Client: My target is a bacterial signal transduction protein with CBS domains.

Its sequence is: MFKSVLIKDYMATNLTTFTPGLEISQAIKYLNTHKISGAPVVDERGTLVGMLSEKDCLQVALQSTYYEDWVGGVVSEYMTEELETVPDTASIVDVAEKFLKSSFKRYPVLDEDGELVGQISRSDVLRALDELW

The starting nanobody is: DVQLVESGGGLVQAGGSLRLSCAASGFTFSVLVDYWGRQAPGKGREWVSDIDVADGSTYYASSVKGRFTISRDNAKNTLYLQMNNLKPEDTALYYCVKLVVLPGNTLSEVWGQGTQVTVSS

Structure prediction before any mutation:
Amino acid sequence: MFKSVLIKDYMATNLTTFTPGLEISQAIKYLNTHKISGAPVVDERGTLVGMLSEKDCLQVALQSTYYEDWVGGVVSEYMTEELETVPDTASIVDVAEKFLKSSFKRYPVLDEDGELVGQISRSDVLRALDELW
Amino acid sequence: DVQLVESGGGLVQAGGSLRLSCAASGFTFSVLVDYWGRQAPGKGREWVSDIDVADGSTYYASSVKGRFTISRDNAKNTLYLQMNNLKPEDTALYYCVKLVVLPGNTLSEVWGQGTQVTVSS
């Protein structure tokens, strides 16, 4: 029957991350070039301090009308600092329920020591549910 | 350690030209993009121009397009910014920046200390 499937079996683990001081246009260019919808932001010690999402990037793009009229800034000025995270021991079902209650498209995944070990998206959860059913 | 040292700044009259150089040394990380930024007094940092390390594509802020030219000399490991038809609003501290990939696939930047450009009217 149904058994608990952990998100760590489906999460992205080879993460791209940004630093808070990274110039925002470079972050956006990288996300677009590599087809990445968002990335965690870590400080110099590797501690998770934010998330930069497609929505955050759209705010910047609308302000600048196109790259040539860019209003500058760094990742920390535009990132989401109010983070919701999930433990790597969370089940796919638990995280699916969490997605249904929020507008977030992804969550950073932390291990028991609080270290960033992955990122789980709605797409990862849907893929996992499809494979189980 | 990567070090970036800018030179070529100075005082110039409006309509004049300057050529900035950025010498790089001590690379231990992959570099994705070389770029120039500037900061005018009392203002935030502004991206000016970049050049992609892999394919050499160049990009310019609209405020400098047609007047500034970015280039690299790979043999000398040196980044250049040719600035023509300078305007008083180009007055700023100019610094070169490298977008790098740190261990753990973290994108970060290495900054030079800058060279002052002052354009008198």

How does it sit?

Consultant: The structures and binding effects here are all model predictions, not experimental findings. Numbering is sequential along each chain, with no antibody scheme.

The binder's CDR3 lies along a target loop, with backbone hydrogen bonds from N105 to target T17 and from L107 to target T17 and T19. N105 also bonds to target L15 and T16, and T106 to target T17. L107 rests against target F18 and Y30, and E109 against target L22 and E23.

In CDR1, L32 and Y35 meet a target helix at Y30 and Q26, respectively. D50 in CDR2 bonds to target Q26 and forms a salt bridge with target K29, while framework S62 bonds to target D69.

Client: Trial 1 is Y35T/S108T. Y35 leans on target Q26, and S108 in CDR3 grazes target T19 and L22. What happens?

Consultant: The calculation favors the pair, which becomes the incumbent. T108 packs against target T19 and hydrogen-bonds to it, and T35 meets target W70. Binder T106 and W111 gain contacts with target V42 and E23, though the D50 and S62 bonds go. Threonine's extra methyl may seat position 108 against the loop, but neither mutation is isolated.

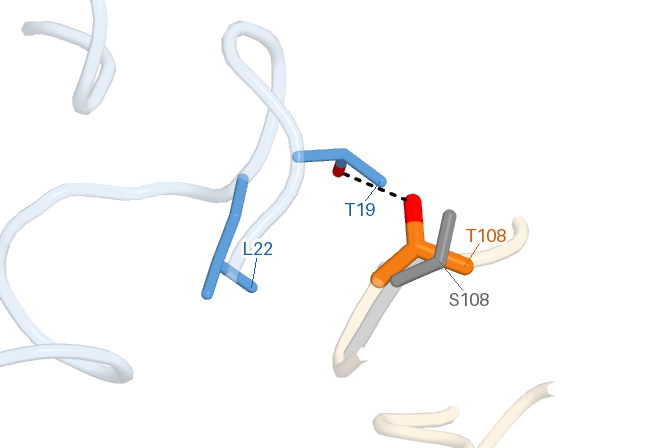
S108T beside target T19 and L22, with the old side chain gray, the new one orange and target residues blue. Each close-up shows one of several predicted models, with close polar atoms joined by dashes; the text follows the consensus of the predictions, so the two can differ.

Client: Trial 2 is L32F/T35Y/T106H. L32 touches target Y30, T35 touches target W70, and T106 contacts target T17, F18 and V42.

Consultant: It comes out about level, so the incumbent stays. F32 spreads over target K29, Y30, T33 and H34, and the D50 and S62 bonds return. However, the pose shifts and N105 loses its bonds to target L15 and T16, so gains and losses may cancel.

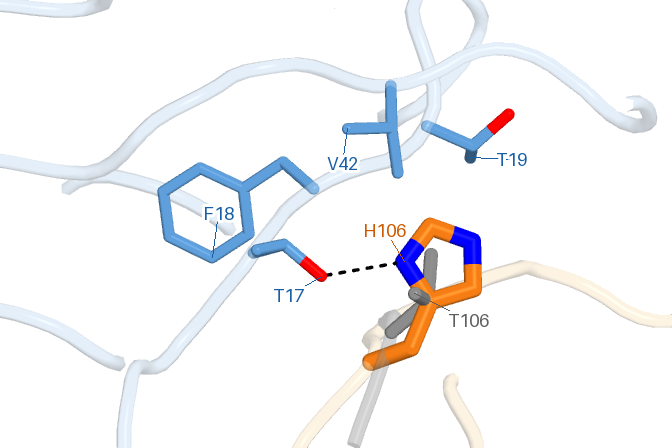
T106H with target T17, F18, T19 and V42.

Client: What about trial 3, Y59G/T106D/L107V? Y59 in CDR2 has no lasting contact, while T106 and L107 lie along target T17 to T19.

Consultant: It is strongly disfavored, and no reliable binding arrangement is predicted. Valine may fall short of target F18 and Y30, or aspartate may put charge against nonpolar surface. The causes cannot be separated.

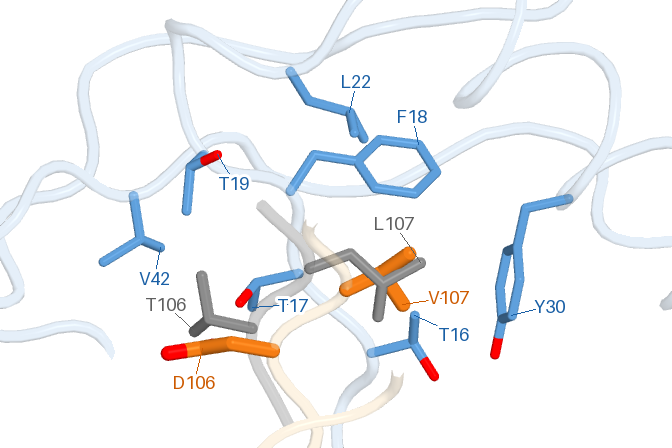
L107V and T106D near target T17, F18, T19 and Y30.

Client: Trial 4 is V33Y, at a CDR1 residue that only brushes target Q26.

Consultant: The calculation strongly disfavors it and cannot place the binder with confidence. The ring may be hard to accommodate in this particular design, but there are no contacts to confirm that.

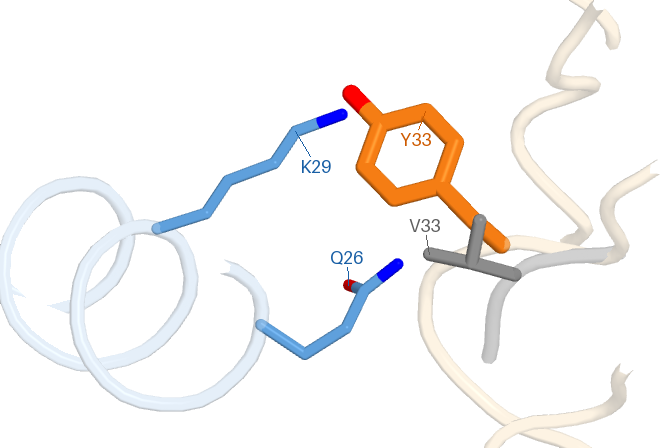
V33Y laid onto the earlier design's pose, near target Q26 and K29.

Client: Trial 5 is T108P. That threonine sits against target T19 and bonds to it.

Consultant: This is heavily disfavored, with no dependable pose. Proline removes the hydroxyl and constrains the backbone, which probably disturbs the neighboring L107's pairing with the target loop.

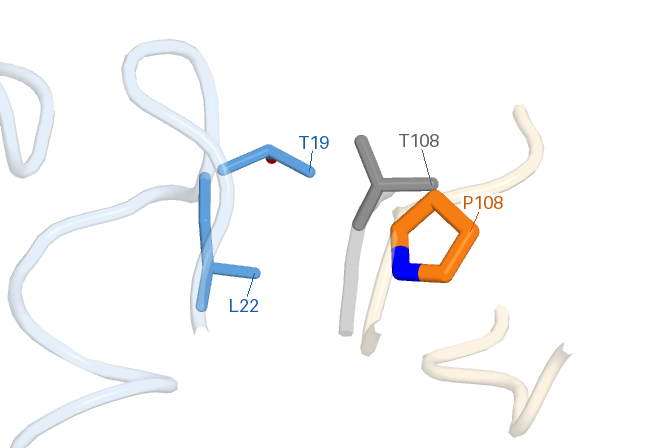
T108P beside target T19 and L22.

Client: And trial 6, L107S? The leucine pairs with the target backbone at T17 and T19 and nestles against target F18 and Y30.

Consultant: It is disfavored by a wide margin, and the binder's placement becomes uncertain. Serine could make the same backbone bonds, which suggests that leucine's hydrophobic contact with the two rings helps hold this segment down.

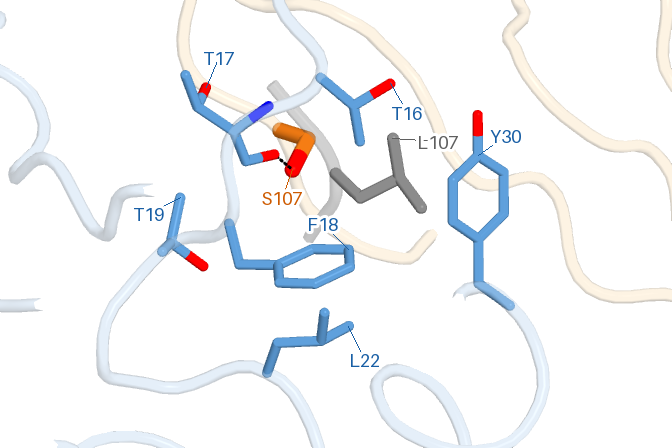
L107S among target T17, F18, T19 and Y30.

Client: Trial 7 is N105Y/E109Y. N105 bonds to target L15, T16 and T17. E109 touches target L22 and bonds to the backbone of target E23, close to its negative charge.

Consultant: The pair is strongly disfavored and yields no trustworthy complex. Bulky rings at both ends of the paired segment may disrupt its hydrogen bonding, though their shares are unclear.

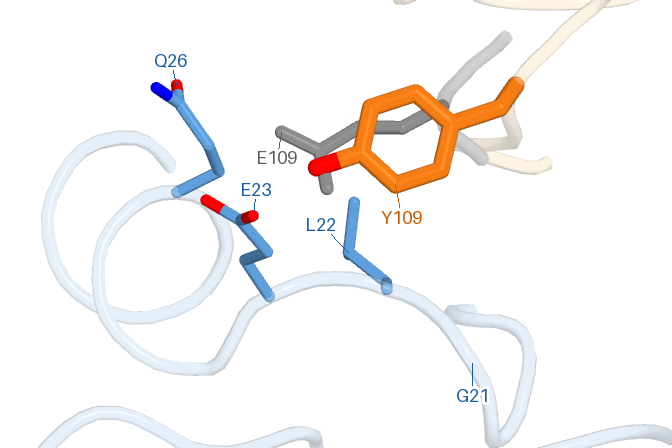
E109Y near target L22, E23 and Q26.

Client: Trial 8 is T35V/L99R/N105H. T35 touches target W70, L99 in CDR3 skims target L22 and Q26, and N105 holds target L15 to T17.

Consultant: The calculation sharply disfavors it, leaving the pose unresolved. A long, charged arginine near target L22 could be responsible, as could the loss of asparagine's bonds.

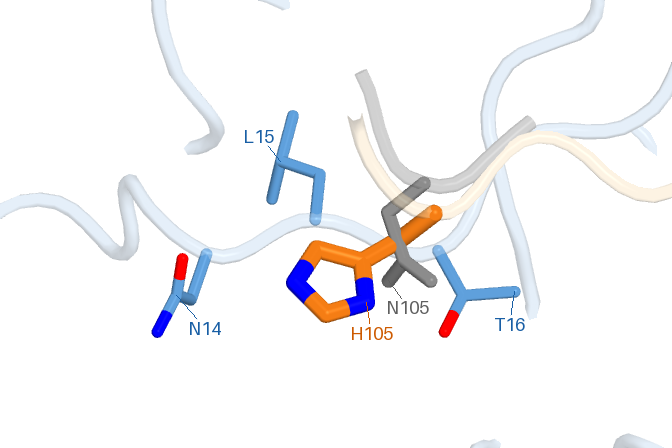
N105H beside target N14, L15 and T16.

Client: Trial 9 is N105Y alone, replacing the amide beside target L15 and T16.

Consultant: It is disfavored. Y105 keeps the backbone pairing with target T17, lies against T16 and bonds to Y30, and binder D50 regains its salt bridge. But the hydrogen bonds to target L15 and T16 are gone, suggesting that a compact amide suits this loop better.

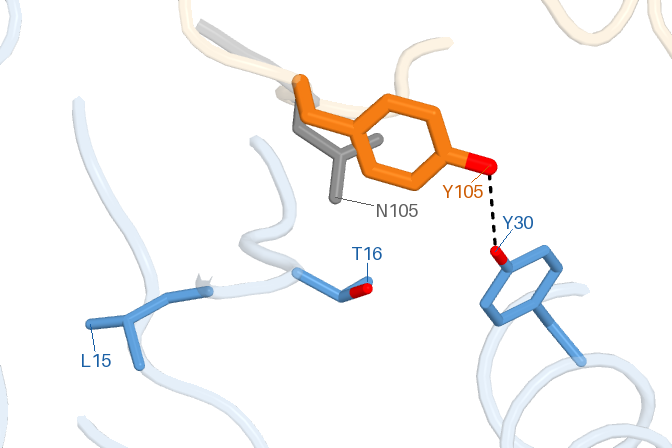
N105Y with target L15, T16 and Y30.

Client: Trial 10 is L32F/D50G. In the incumbent, L32 rests on target Y30 and D50 hardly reaches target K29.

Consultant: This combination is strongly disfavored, with no convincing pose. F32 is tolerated in trial 2, so losing the acid near target K29 is a suspect, although the accompanying mutations differ.

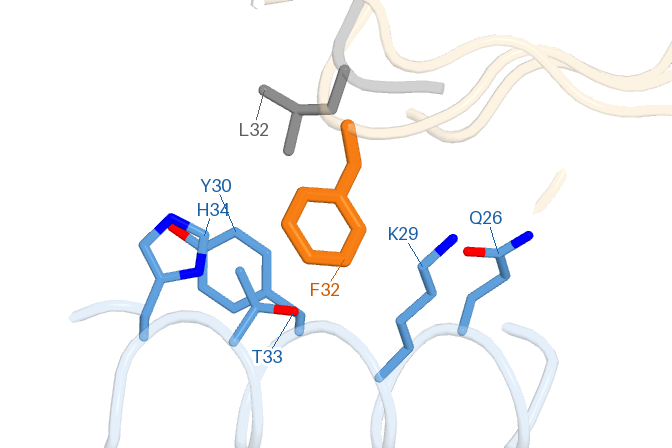
L32F laid onto the earlier design's pose, near target K29, Y30, T33 and H34.

Client: Trial 11 is L32I/L99K/E109D. L32 meets target Y30, L99 grazes target L22 and Q26, and E109 lies against target L22 and E23.

Consultant: The calculation heavily disfavors it and settles on no clear placement. Lysine's charge may suit the surface near target L22 poorly, or isoleucine's branching may spoil the fit against target Y30.

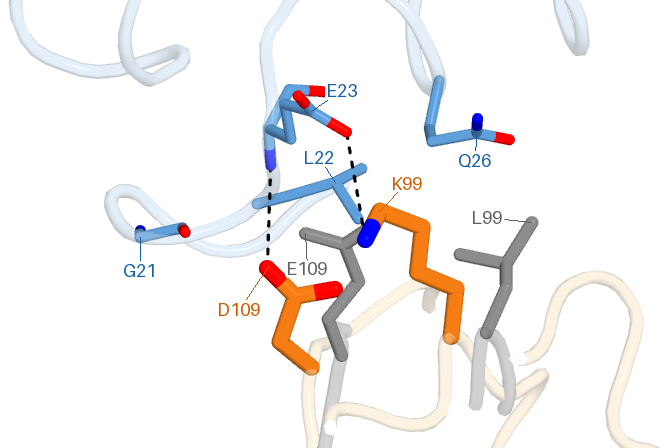
E109D and L99K near target L22, E23 and Q26.

Client: Trial 12 takes E109D by itself. The glutamate bonds to the backbone of target E23, with the two acids close together.

Consultant: This one is favored and becomes the incumbent. D109 keeps that bond and the contact with target L22, while the close approach of like charges disappears. Binder D50 bridges to target K29 again, and L107 adds target T16. The shorter acid probably eases repulsion, and the result points to the other mutations as trial 11's problem.

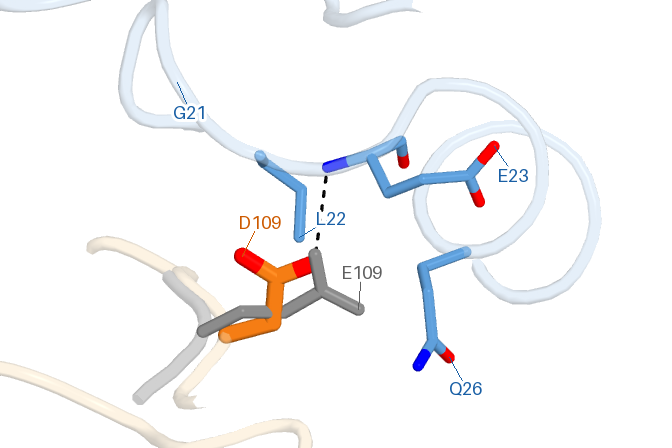
E109D beside target G21, L22 and E23.

Client: Trial 13 tries V33Y on this incumbent, where V33 has no consistent target contact.

Consultant: The calculation disfavors it. Y33 reaches target K29 and binder L32 gains target T33, but L107 loses target T16. The added helix contact may come at the expense of the fit along the loop.

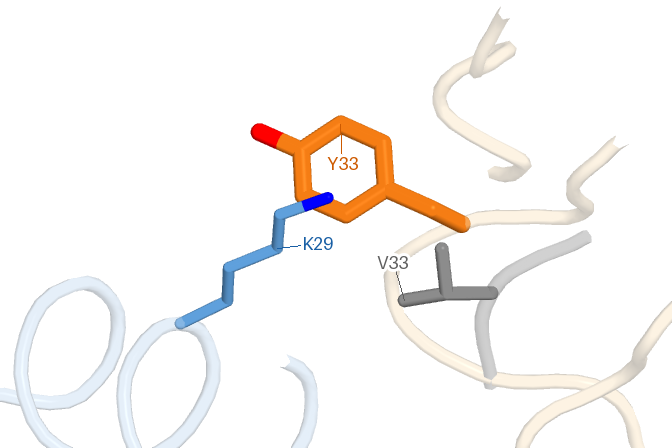
V33Y next to target K29.

Client: Trial 14 is T35S. T35 now just brushes target Q26.

Consultant: There is essentially no change, and the incumbent stays. Serine brushes the same residue, and binder S62 gains a bond to target E68. Threonine's methyl seems to matter little here.

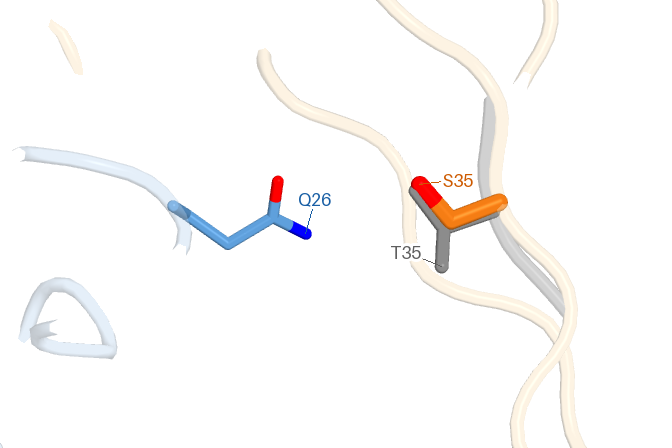
T35S next to target Q26.

Client: Trial 15 is V97I, at the base of CDR3, in marginal contact with target Q26.

Consultant: The calculation has no real preference, so valine remains. Isoleucine only grazes target Q26 and W70, probably too lightly to matter.

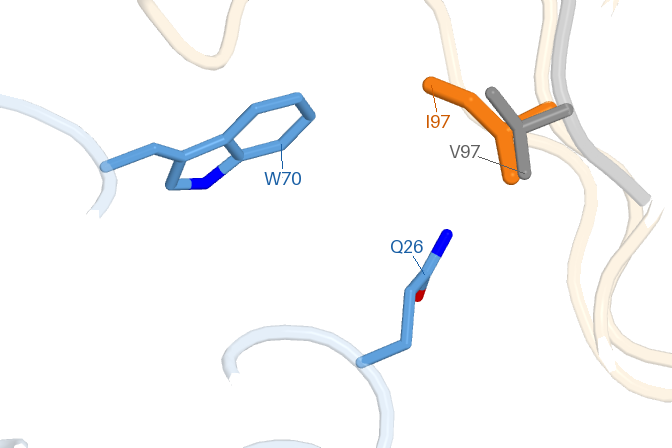
V97I with target Q26 and W70.

Client: Trial 16 is L32D/V97H. L32 sits against target Y30, and V97 skims target Q26.

Consultant: It is strongly disfavored. D32 still meets target Y30 and H97 presses on target Q26, while L107 loses target T16. Putting a carboxylate against an aromatic ring is a plausible cost, but the histidine may contribute.

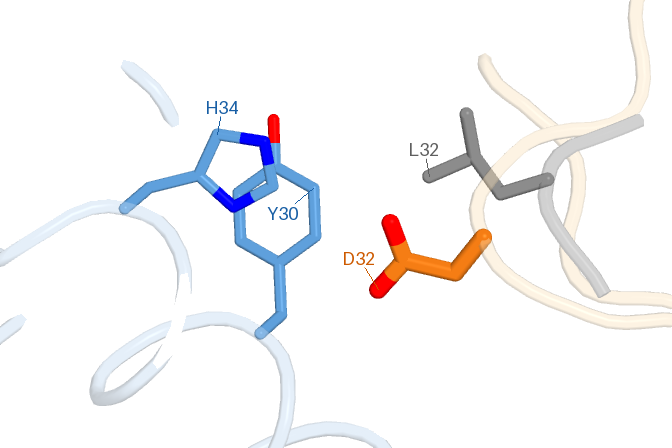
L32D near target Y30 and H34, with the old binder laid onto the new pose.

Client: Trial 17 is D109Y. The aspartate touches target L22 and bonds to the backbone of target E23.

Consultant: The calculation disfavors it by a large margin. Y109 keeps both interactions and adds packing and another bond with target E23. Binder D52 replaces D50 opposite target K29, and T106 loses target F18 and V42. The ring may dislodge CDR3 farther along, since its own contacts do not explain the drop.

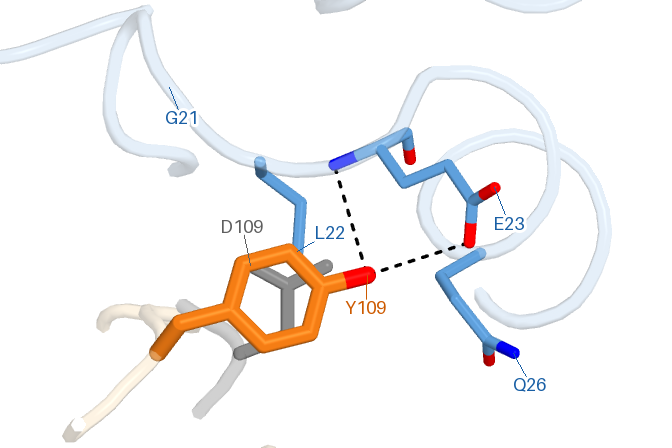
D109Y beside target L22, E23 and Q26.

Client: Trial 18 is V33Y/D52I/T106Q. Neither V33 nor CDR2's D52 has a stable contact, while T106 bonds to target T17 and touches F18, T19 and V42.

Consultant: The combination is favored and becomes the incumbent. Q106 hydrogen-bonds to the target backbone at F18 and V42, Y33 lies against target K29 and Y30, and I52 makes no lasting contact. Glutamine's longer reach may help. Since V33Y alone is disfavored twice, its value seems to depend on its neighbors, and no single mutation can be credited.

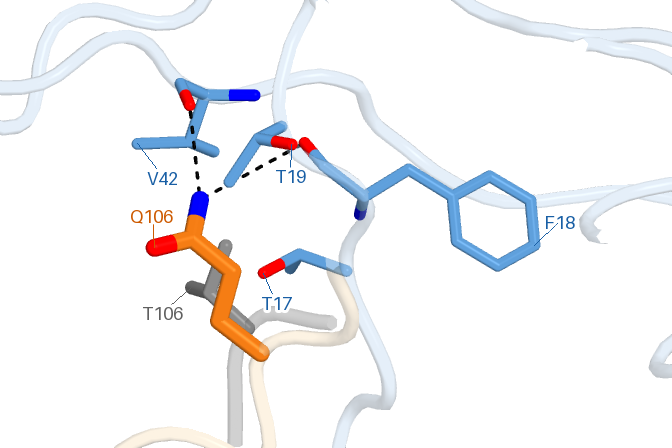
T106Q with target T17, F18, T19 and V42.

Client: Which design is best overall?

Consultant: The one carrying V33Y/Y35T/D52I/T106Q/S108T/E109D. The calculation strongly favors it over the start and predicts its interface with confidence.

Its sequence is: DVQLVESGGGLVQAGGSLRLSCAASGFTFSVLYDTWGRQAPGKGREWVSDIIVADGSTYYASSVKGRFTISRDNAKNTLYLQMNNLKPEDTALYYCVKLVVLPGNQLTDVWGQGTQVTVSS

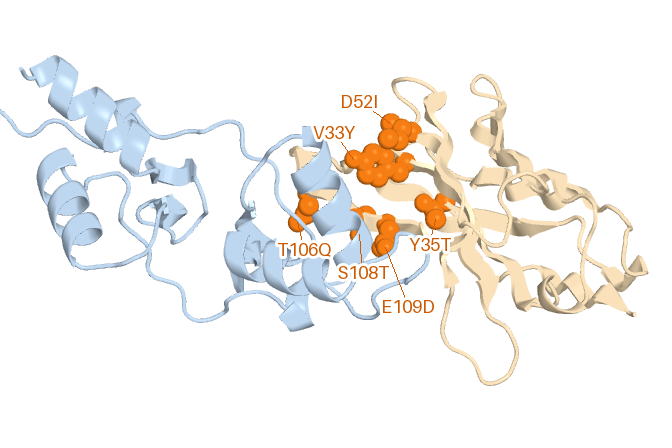
The whole final complex, target pale blue and binder pale orange, with side chains that differ from the start as orange spheres.

Client: So what does this target want from a binder?

Consultant: The predictions favor a CDR3 paired backbone to backbone with target T17 and T19. Along it, they prefer a small amide at 105, leucine at 107 against target F18 and Y30, and a short acid at 109 that reaches the backbone of target E23 without crowding its charge. Glutamine at 106 and threonine at 108 supply hydrogen bonds, though both are favored only as parts of combinations.

In the best model, binder L32, Y33 and L99 cover target Y30, and D50 pairs with target K29. Binder T35, R45, W47, Y95, V97 and W111 surround target W70, with R45 also forming a salt bridge to target E23.

The predictions argue against serine at 107, proline at 108, and tyrosine at 105, at 109 or as a lone change at 33. Less certainly, they discourage charges at 32, 99 or 106 and the removal of D50. Extra contacts alone are not enough, and they seem to help only when CDR3 keeps its fit along the target loop.